The target is a DUF6431 domain-containing protein from Halanaerobiales, with this sequence: MQIIHDFKIPVKKYSELGQNNNFPHPEECPHCHDKLLKHGFYHRYVITIDNQCFWIQIRRYKCQHCKKTVSILPAFLFPRFQRSLNYIVCCMKEYLLQKKLLLYKRAVYFYLHRFTCNIPGLIAFFRDKYHSLIPFKLSRIKKATKLIKMIWSSDAQILSKEYQDHFNQCFMAL

The binder is a nanobody of 114 residues, which starts from this sequence: QVQLVETGGGLVQPGGSLRLSCTASGFTLGDYYATWYRQAPGKQRELVAVINPDGSNTNYTDSVRGRFTISRDNTKNMVYLQMNSLKPEDTAVYYCNVDNSDSWGQGTQVTVSS

The predicted pose of the binder on its target:
């Protein structure tokens, strides 16, 4: 299980701080509401849009009751993606708006597939949280284009956290 | 079909060396950041090493820095992990992976035991 947290610092600074980041300590397990105890760290890497690779540490907690692990994932990541959230969103935006490939075709199509699988959830999210309606008559590609514009014109990391809080999953989930 | 296959594991004494290989089919490895992970019994899978597409930039977890070397041969569509000065704590199943992939191979077992 993962909790999205905005550390409000750049990826490079987060990487430099390592275990010295200001990690939140959630009091309760999201599943069973019992106490969470610190359970160390694990390493991830993240590739930023300038193609720099940063080695980062992810804080873990463990529930004493259900024994599930809870990780604090920085808001600059999607779960299970190695490129930064802004990199991935930018790849999709440039392809949908400009037909421009910022990354090799297979990667951009992989991102677009994941995004388009989540279009129904994104439509519901924007209706519920922002009172924004997407016309039902639009094609799947036109819906995706409108949604990526809305995400890009806002703070995509904030929207990702709000979406996670609303549905308990990210908008790039299977 | 996209597949990653790890080979080169085995039983080795402390201080020994092994060279792991990762072969990809169904895609071009040279387009990707490639990684090695390992998983010891009862532990979570951990990141070991990463290499960029052209091989010019690498990084390692602290416990292997200076002992392990990640490399690639894009003409052969292969990634390698040279493991020197092996220790019992390096015992694990080793996996390769790439960015933008949810697929894992079966891994290759490395056992360091006297």
């Amino acid at each position: 299980m993962q909790i999205i947290h905005d550390f409000k610092i750049p990826v490079k600074k987060y990487s430099e701080l390592g275990q010295n980041n200001n990690f939140p300590h959630p009091e309760e397990c999201p599943h069973c509401h019992d106490k969470l105890l610190k359970h160390g760290f694990y390493h991830r890497y993240v590739i930023t849009i300038d193609n720099q690779c940063f080695w980062i540490q992810i804080r873990r907690y463990k529930c004493q009751h259900c024994k599930k692990t809870v990780s604090i994932l920085p808001a600059f990541l999607f779960p299970r993606f190695q490129r930064s959230l802004n990199y991935i969103v930018c790849c999709m935006k440039e392809y949908l708006l400009q037909k421009k490939l910022l990354l090799y075709k297979r990667a951009v199509y992989f991102y677009l597939h994941r995004f388009t699988c989540n279009i129904p959830g994104l439509i519901a999210f924007f209706r519920d949280k922002y009172h924004s309606l997407i016309p039902f008559k639009l094609s799947r590609i036109k819906k995706a284009t409108k949604l990526i514009k809305m995400i890009w014109s806002s703070d995509a990391q904030i929207l990702s956290k709000e979406y996670q809080d609303h549905f308990n999953q990210c908008f790039m989930a299977l | 079909q996209v597949q990653l296959v790890e080979t080169g594991g085995g039983l080795v004494q402390p201080g020994g060396s092994l060279r792991l290989s990762c072969t990809a089919s169904g895609f071009t490895l040279g387009d990707y950041y490639a990684t090695w992970y390992r998983q010891a019994p009862g532990k979570q899978r951990e990141l070991v090493a990463v290499i960029n597409p052209d091989g010019s930039n690498t990084n390692y977890t602290d416990s292997v820095r200076g002992r392990f070397t990640i490399s690639r041969d894009n003409t052969k569509n292969m990634v390698y992990l040279q493991m020197n000065s092996l220790k019992p704590e390096d015992t694990a199943v080793y996996y390769c992976n790439v960015d933008n992939s949810d697929s894992w191979g079966q891994g290759t077992q490395v056992t360091v035991s006297s």

Residues are numbered sequentially along each chain, not by an antibody scheme. The site on the target spans strands carrying Tyr45, Ile47, Cys53 and Trp55, loops carrying Gln82, Arg83 and Tyr104, and a helical stretch with Arg106, Phe110 and Arg114. It is a surface rich in aromatic rings and positive charge.

In the starting design, the nanobody meets the strands with its first two binding loops, CDR1 and CDR2, and part of its framework. CDR1 also touches the target's Tyr104, while CDR3 lies mainly against the loops and the helix. All structures and binding effects here are predicted by computation, and none is measured in an experiment. Each candidate is built from and compared with the parent sequence, meaning the best design so far.

What happens with phenylalanine in place of Tyr32, in the binder's CDR1? Computed binding goes down. Tyr32 rests against the target's Tyr104, and the candidate has no reliable bound structure to compare. Phenylalanine keeps the ring and lacks only the hydroxyl, so the packing contact alone does not explain the result, though the position may prefer a polar tip. Tyrosine stays.

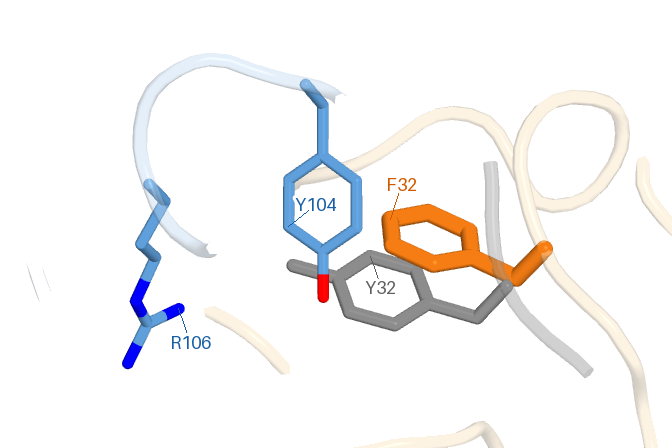
Phenylalanine in place of Tyr32 near the target's Tyr104 and Arg106, with the old side chain in gray, the new one in orange and target residues in blue. In every panel, a dashed line is a polar contact in that particular model; the discussion ignores those that don't recur across predictions.

How does the binder fare one position along, with arginine in place of Tyr33? This lowers computed binding and is not kept. The tyrosine lies against the target's Ile47 and Cys53 and hydrogen-bonds to the backbone of its Asn51. The candidate cannot be placed with confidence, but a flexible, positively charged chain is plausibly a poor substitute for a ring on this nonpolar patch.

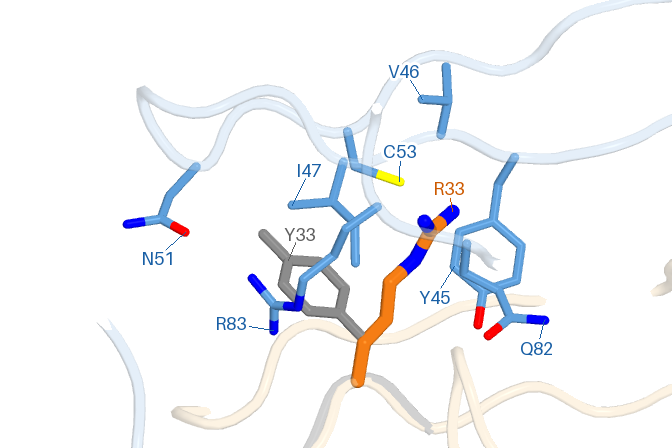
Arginine in place of Tyr33, laid onto the parent's pose, with target residues including Ile47, Asn51 and Cys53.

What does isoleucine in place of Asp99 do in CDR3? Computed binding falls, and the parent sequence stands. Asp99 touches the target's Ile47 and Gln82, forms a salt bridge with its Arg83 and hydrogen-bonds to its Tyr104. No dependable complex emerges for the candidate. Isoleucine could offer packing but neither polar interaction, which is the likely cost.

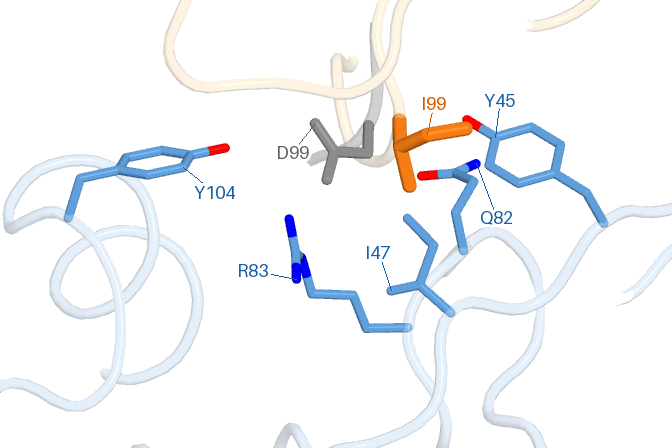
Isoleucine in place of Asp99, overlaid on the parent's pose beside the target's Ile47, Gln82, Arg83 and Tyr104.

Further along CDR3, what about leucine in place of Asp102? The candidate is set aside because computed binding goes down. Asp102 sits against the target's Phe110 and pairs with its Arg114. Leucine might suit the aromatic neighbor, but it cannot form a salt bridge. That explanation is an inference, since the candidate's bound position is uncertain.

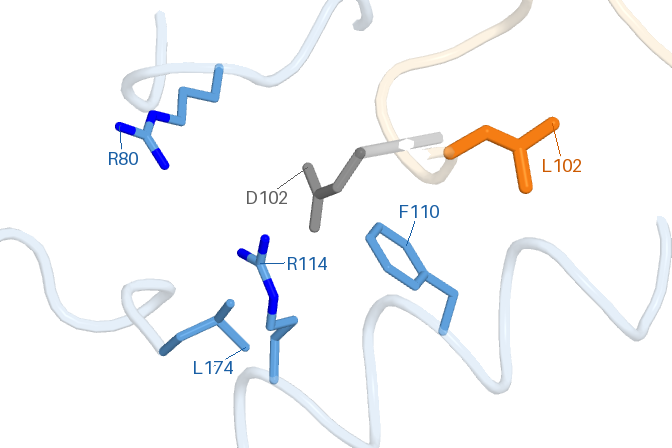
Leucine in place of Asp102, laid onto the parent's pose among the target's Arg80, Phe110, Arg114 and Leu174.

And how does a polar choice behave, glutamine in place of Asp102? Again computed binding drops, with no trustworthy model of the complex. Glutamine can make hydrogen bonds but has no charge to pair with the target's Arg114. Together, the two mutations suggest that this position needs the negative charge, or perhaps the compact shape, of aspartate, which remains.

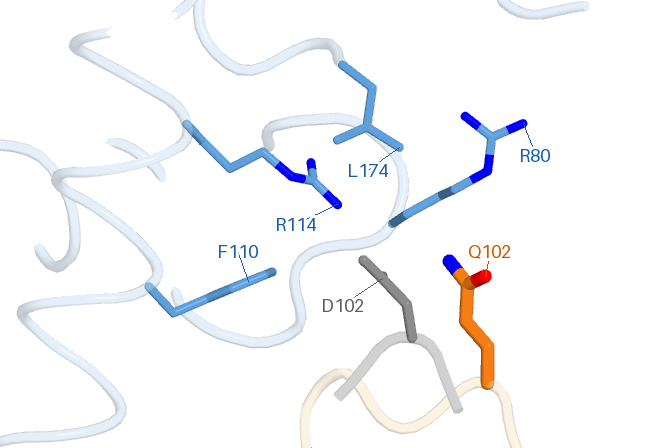
Glutamine in place of Asp102, with the target's Arg80, Phe110, Arg114 and Leu174.

What follows from leucine in place of Asn59 in CDR2, together with glycine in place of Asn100 in CDR3? Computed binding goes down, and neither is carried forward. Asn59 leans on the target's Trp55. Asn100 hydrogen-bonds to the target's Gln82, Tyr104 and Tyr111, the first through backbone, and nestles against its Ala107, Phe110 and Tyr111. Glycine removes that side chain and may loosen the loop, but with two mutations and no reliable structure, the loss cannot be assigned to either.

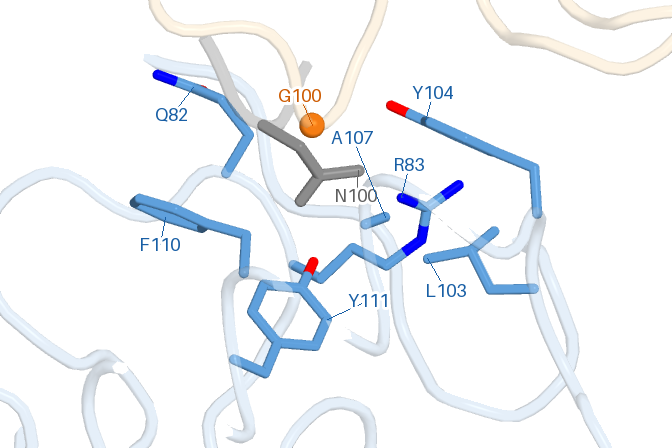
Glycine in place of Asn100, with target residues including Gln82, Tyr104, Ala107, Phe110 and Tyr111.

Suppose the binder has phenylalanine in place of Tyr32 and asparagine in place of Asp99: what then? The pair lowers computed binding, leaves the docking uncertain and is discarded. Asparagine resembles aspartate in shape but lacks the charge for the salt bridge to the target's Arg83. However, the phenylalanine beside the target's Tyr104 is already unfavorable alone, so the share due to asparagine is unknown.

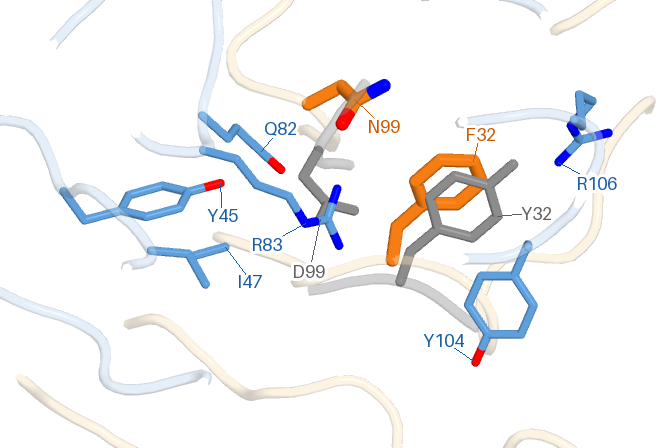
Asparagine in place of Asp99 and phenylalanine in place of Tyr32, near the target's Gln82, Arg83, Tyr104 and Arg106.

What is the effect of glutamate in place of Asp99? Computed binding goes up sharply, and this candidate becomes the parent sequence. Glutamate keeps the salt bridge to the target's Arg83, the hydrogen bond to its Tyr104 and the contact with its Gln82, while giving up the contact with its Ile47. No new partner at this position accounts for so large a gain. Possibly the extra methylene group lets the same charge reach its partners with less strain on the loop.

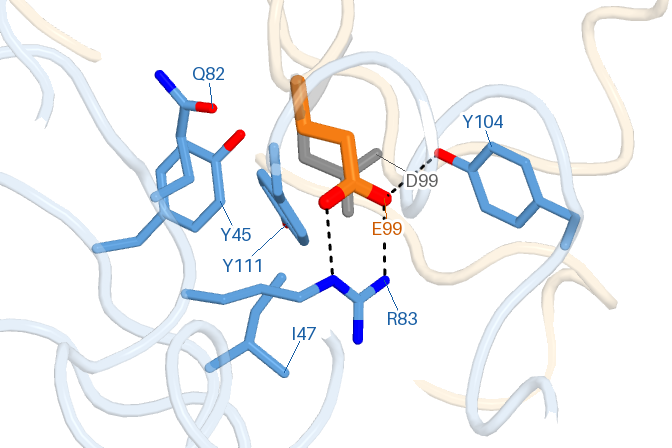
Glutamate in place of Asp99, with target residues including Ile47, Gln82, Arg83 and Tyr104.

Back in CDR1, how does glutamate in place of Tyr32 fare? It raises computed binding and joins the parent sequence. In the design carrying Glu99, Tyr32 touches the target's Tyr104 and also hydrogen-bonds to its Arg106. Glutamate preserves the first contact and turns the second into a salt bridge, while the binder's Glu99 gains a backbone hydrogen bond to the same arginine. Matching the target's charge appears to matter more here than having a ring.

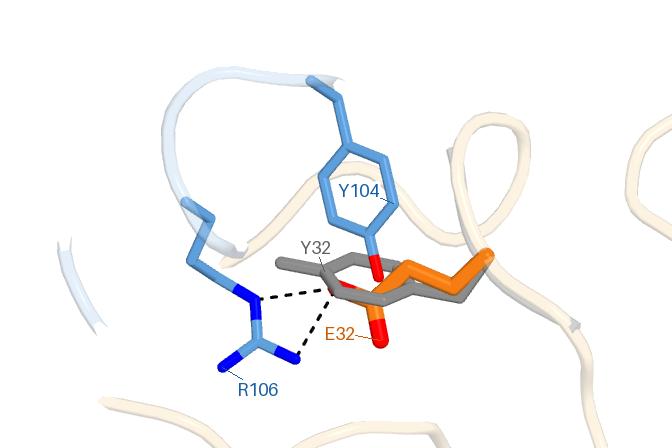
Glutamate in place of Tyr32, beside the target's Tyr104 and Arg106.

What if CDR1 takes both tyrosine in place of Phe27 and valine in place of Tyr33? Computed binding falls steeply, so neither is kept. Tyr27 still lies against the target's Arg106 and adds a hydrogen bond to it. In the current parent, Tyr33 covers the target's Tyr45, Ile47 and Cys53, whereas the smaller valine no longer reaches the cysteine. Poorer coverage of the strands is a plausible cause, although this candidate does not separate the two mutations.

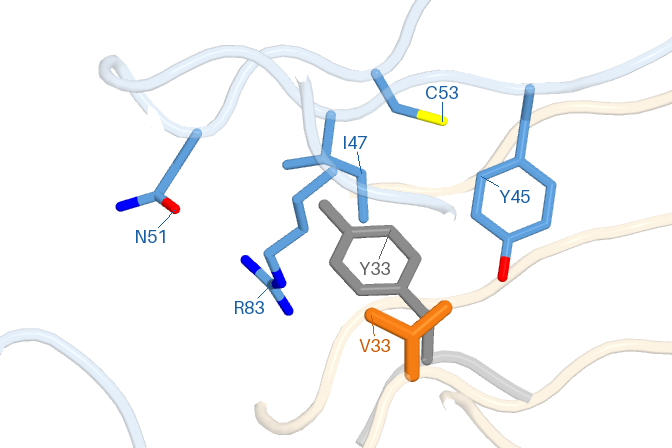
Valine in place of Tyr33, with target residues including Tyr45, Ile47 and Cys53.

In CDR2, what comes of proline in place of Val50? Computed binding goes up, and the proline is carried forward. Like valine, it sits against the target's Tyr45 and Trp55. Elsewhere, the binder's Thr35 and Leu47 stop packing against the target's Tyr45 and Arg44, respectively, and Glu99 loses its backbone hydrogen bond to the target's Arg106. These changes do not explain the gain. Proline may fit the aromatic rings well or steady the backbone.

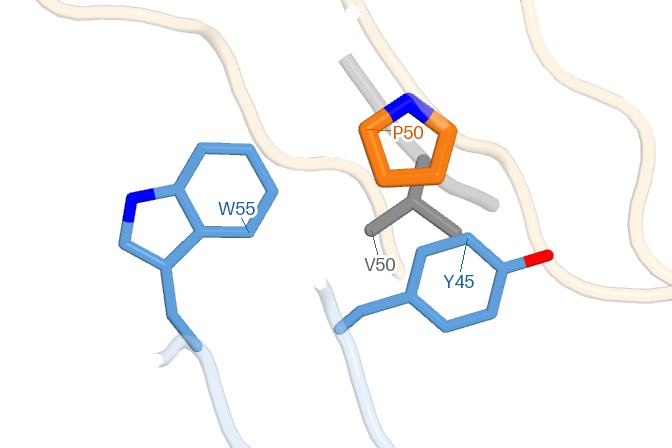
Proline in place of Val50, next to the target's Tyr45 and Trp55.

How does the binder respond to phenylalanine in place of Glu32? There is a large drop in computed binding, and glutamate stays. Glu32 touches the target's Tyr104 and pairs with its Arg106, while the candidate yields no credible bound arrangement. The results at this position fit a simple reading: a salt bridge to the arginine is favored over tyrosine's hydrogen bond, and phenylalanine can make neither.

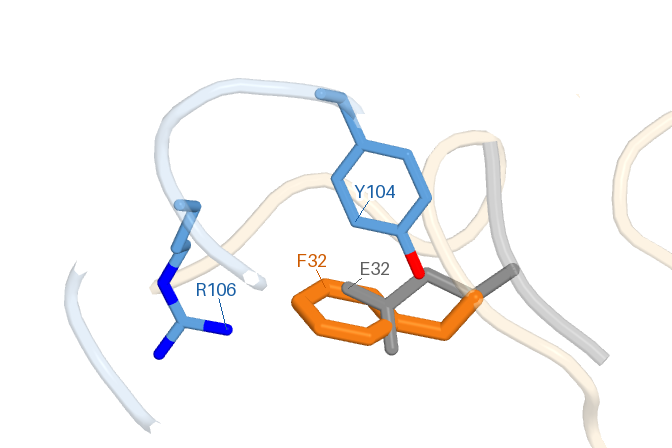
Phenylalanine in place of Glu32, with the target's Tyr104 and Arg106.

What about aspartate in place of Glu99 along with threonine in place of Ser101, both in CDR3? Computed binding goes far down, and the parent sequence is unchanged. Glu99 bonds to the target's Arg83 and Tyr104; the shorter aspartate loses both, instead hydrogen-bonding to the target's Tyr45 and touching its Gln82. Binder residue 101 only grazes the target in either form. The binder's Glu32 and Asn100 gain hydrogen bonds to the target's Tyr104 and Tyr111, respectively, apparently without compensating. The lost salt bridge may matter, but either mutation could contribute.

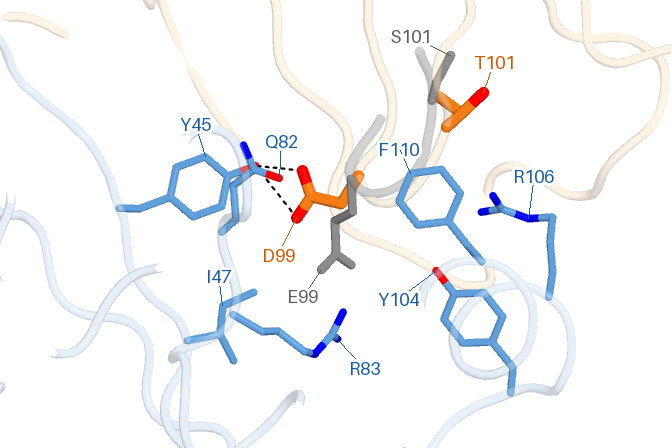
Aspartate in place of Glu99 and threonine in place of Ser101, with target residues including Tyr45, Arg83, Tyr104 and Phe110.

Where does isoleucine in place of Tyr33 lead? To much lower computed binding, so tyrosine is retained. Its ring spans the target's Tyr45, Ile47 and Cys53, and with isoleucine the complex is no longer predicted reliably. Since isoleucine is also hydrophobic, this patch seems to call for a broad, flat side chain, a reading consistent with the arginine and valine candidates.

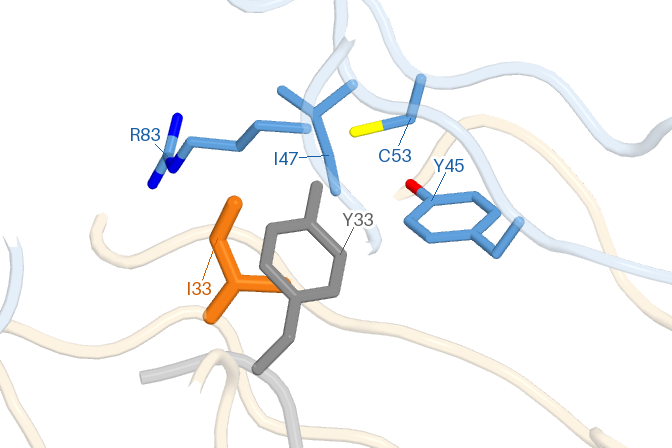
Isoleucine in place of Tyr33, near the target's Tyr45, Ile47, Cys53 and Arg83.

What happens in CDR3 with methionine in place of Glu99? Computed binding drops heavily, and the mutation is left behind. Methionine has similar reach but cannot reproduce glutamate's salt bridge to the target's Arg83, and it is a poor hydrogen-bond partner for the target's Tyr104. Although the candidate's placement is unresolved, the result suggests that length without charge is not enough.

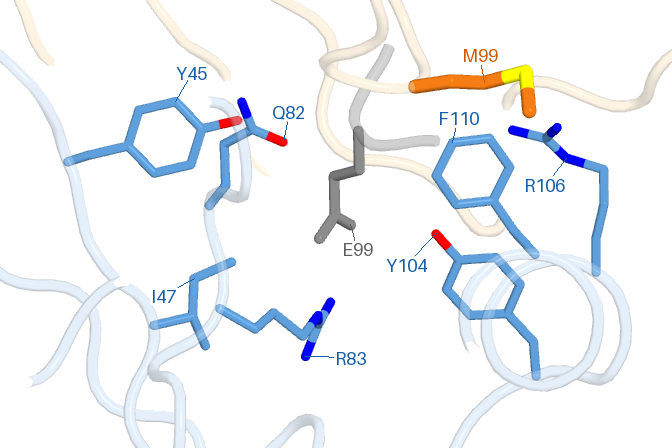
Methionine in place of Glu99, superimposed on the parent's pose, with target residues including Gln82, Arg83 and Tyr104.

In the same loop, what does proline in place of Ser101 do? It sends computed binding far down and is not adopted. Both residues only brush the target's Phe110, but contacts shift elsewhere. The binder's Glu32 switches its salt bridge from the target's Arg106 to Arg83, Glu99 loses its hydrogen bond to the target's Tyr104, and Asn100 loses a backbone hydrogen bond to the target's Arg106. Framework Leu47 picks up contacts with the target's His43 and Arg44. Proline restricts the backbone, so it may reshape CDR3 and disturb its neighbors.

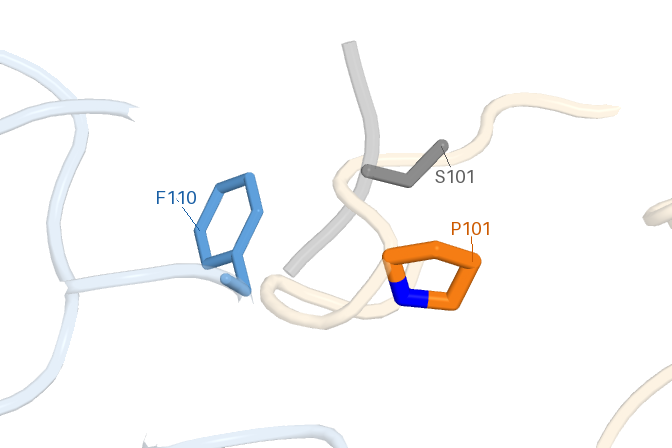
Proline in place of Ser101, beside the target's Phe110.

How does aspartate in place of Glu99 behave on its own? Computed binding goes down, and glutamate remains. This time aspartate keeps the salt bridge to the target's Arg83 and adds contacts with its Tyr45, Gln82 and Arg106, but loses the hydrogen bond to its Tyr104. The binder's Glu32 and Asn100 again gain hydrogen bonds, while its Phe27 comes away from the target's Arg106. Geometry seems to count for more than added contacts. The drop is milder than with threonine at binder position 101, suggesting that threonine adds a cost in that pairing.

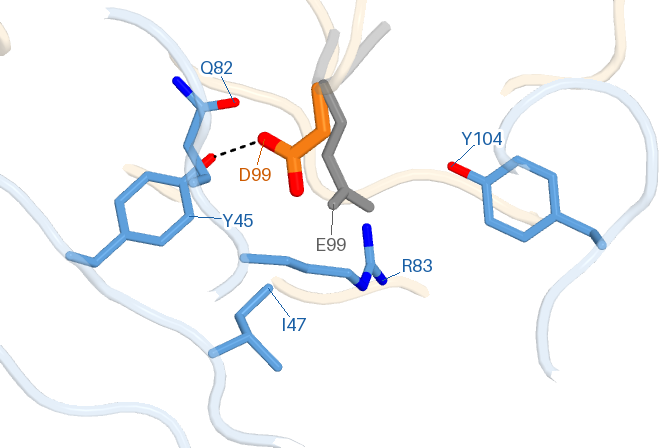
Aspartate in place of Glu99, with the target's Tyr45, Ile47, Gln82, Arg83 and Tyr104.

What results from histidine in place of Thr35 in CDR1, with glutamine in place of Asn57 in CDR2? Computed binding goes up, and both enter the parent sequence. Thr35 hydrogen-bonds to the target's Tyr45; histidine keeps that bond and also packs against the tyrosine. Binder residue 57 makes only glancing contact with the target's Cys53, before and after. Elsewhere, the binder's Glu32 gains a hydrogen bond to the target's Tyr104, and framework Gln44 and Leu47 settle against the target's Thr69 and Arg44, respectively. Histidine makes the more visible change, but neither mutation is tested alone.

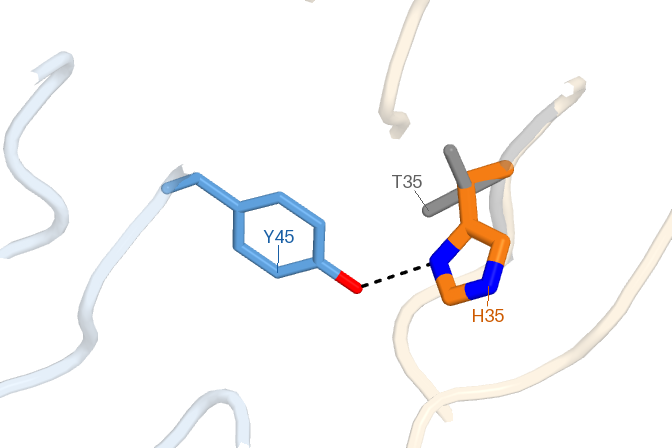
Histidine in place of Thr35, next to the target's Tyr45.

This candidate is the best design overall, differing from the start by Glu32, His35, Pro50, Gln57 and Glu99. Its computed binding is far above that of the starting design, and its interface is predicted with confidence. Its sequence is: QVQLVETGGGLVQPGGSLRLSCTASGFTLGDEYAHWYRQAPGKQRELVAPINPDGSQTNYTDSVRGRFTISRDNTKNMVYLQMNSLKPEDTAVYYCNVENSDSWGQGTQVTVSS

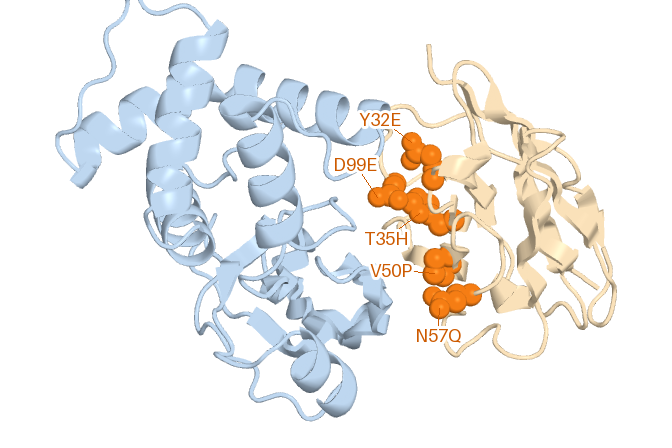
The whole final complex, with the target in pale blue, the binder in pale orange and the side chains that differ from the start as orange spheres.

The predictions favor a binder that meets this target's arginines with acidic side chains: Glu32 for Arg106, Glu99 for Arg83 and Asp102 for Arg114. At binder position 99, length matters too, with glutamate preferred to aspartate. Over the target's strands they favor rings, with the binder's Tyr33 covering Tyr45, Ile47 and Cys53, and its Pro50 against Tyr45 and Trp55. The binder's His35 and Asn100 each combine packing with hydrogen bonding, though the support for them comes only from paired mutations.

The predictions disfavor hydrophobic replacements for any of the three acids, a neutral amide at binder position 102, and aliphatic or positively charged side chains at position 33. They also favor leaving serine at position 101, where proline rearranges the modelled interface despite hardly touching the target.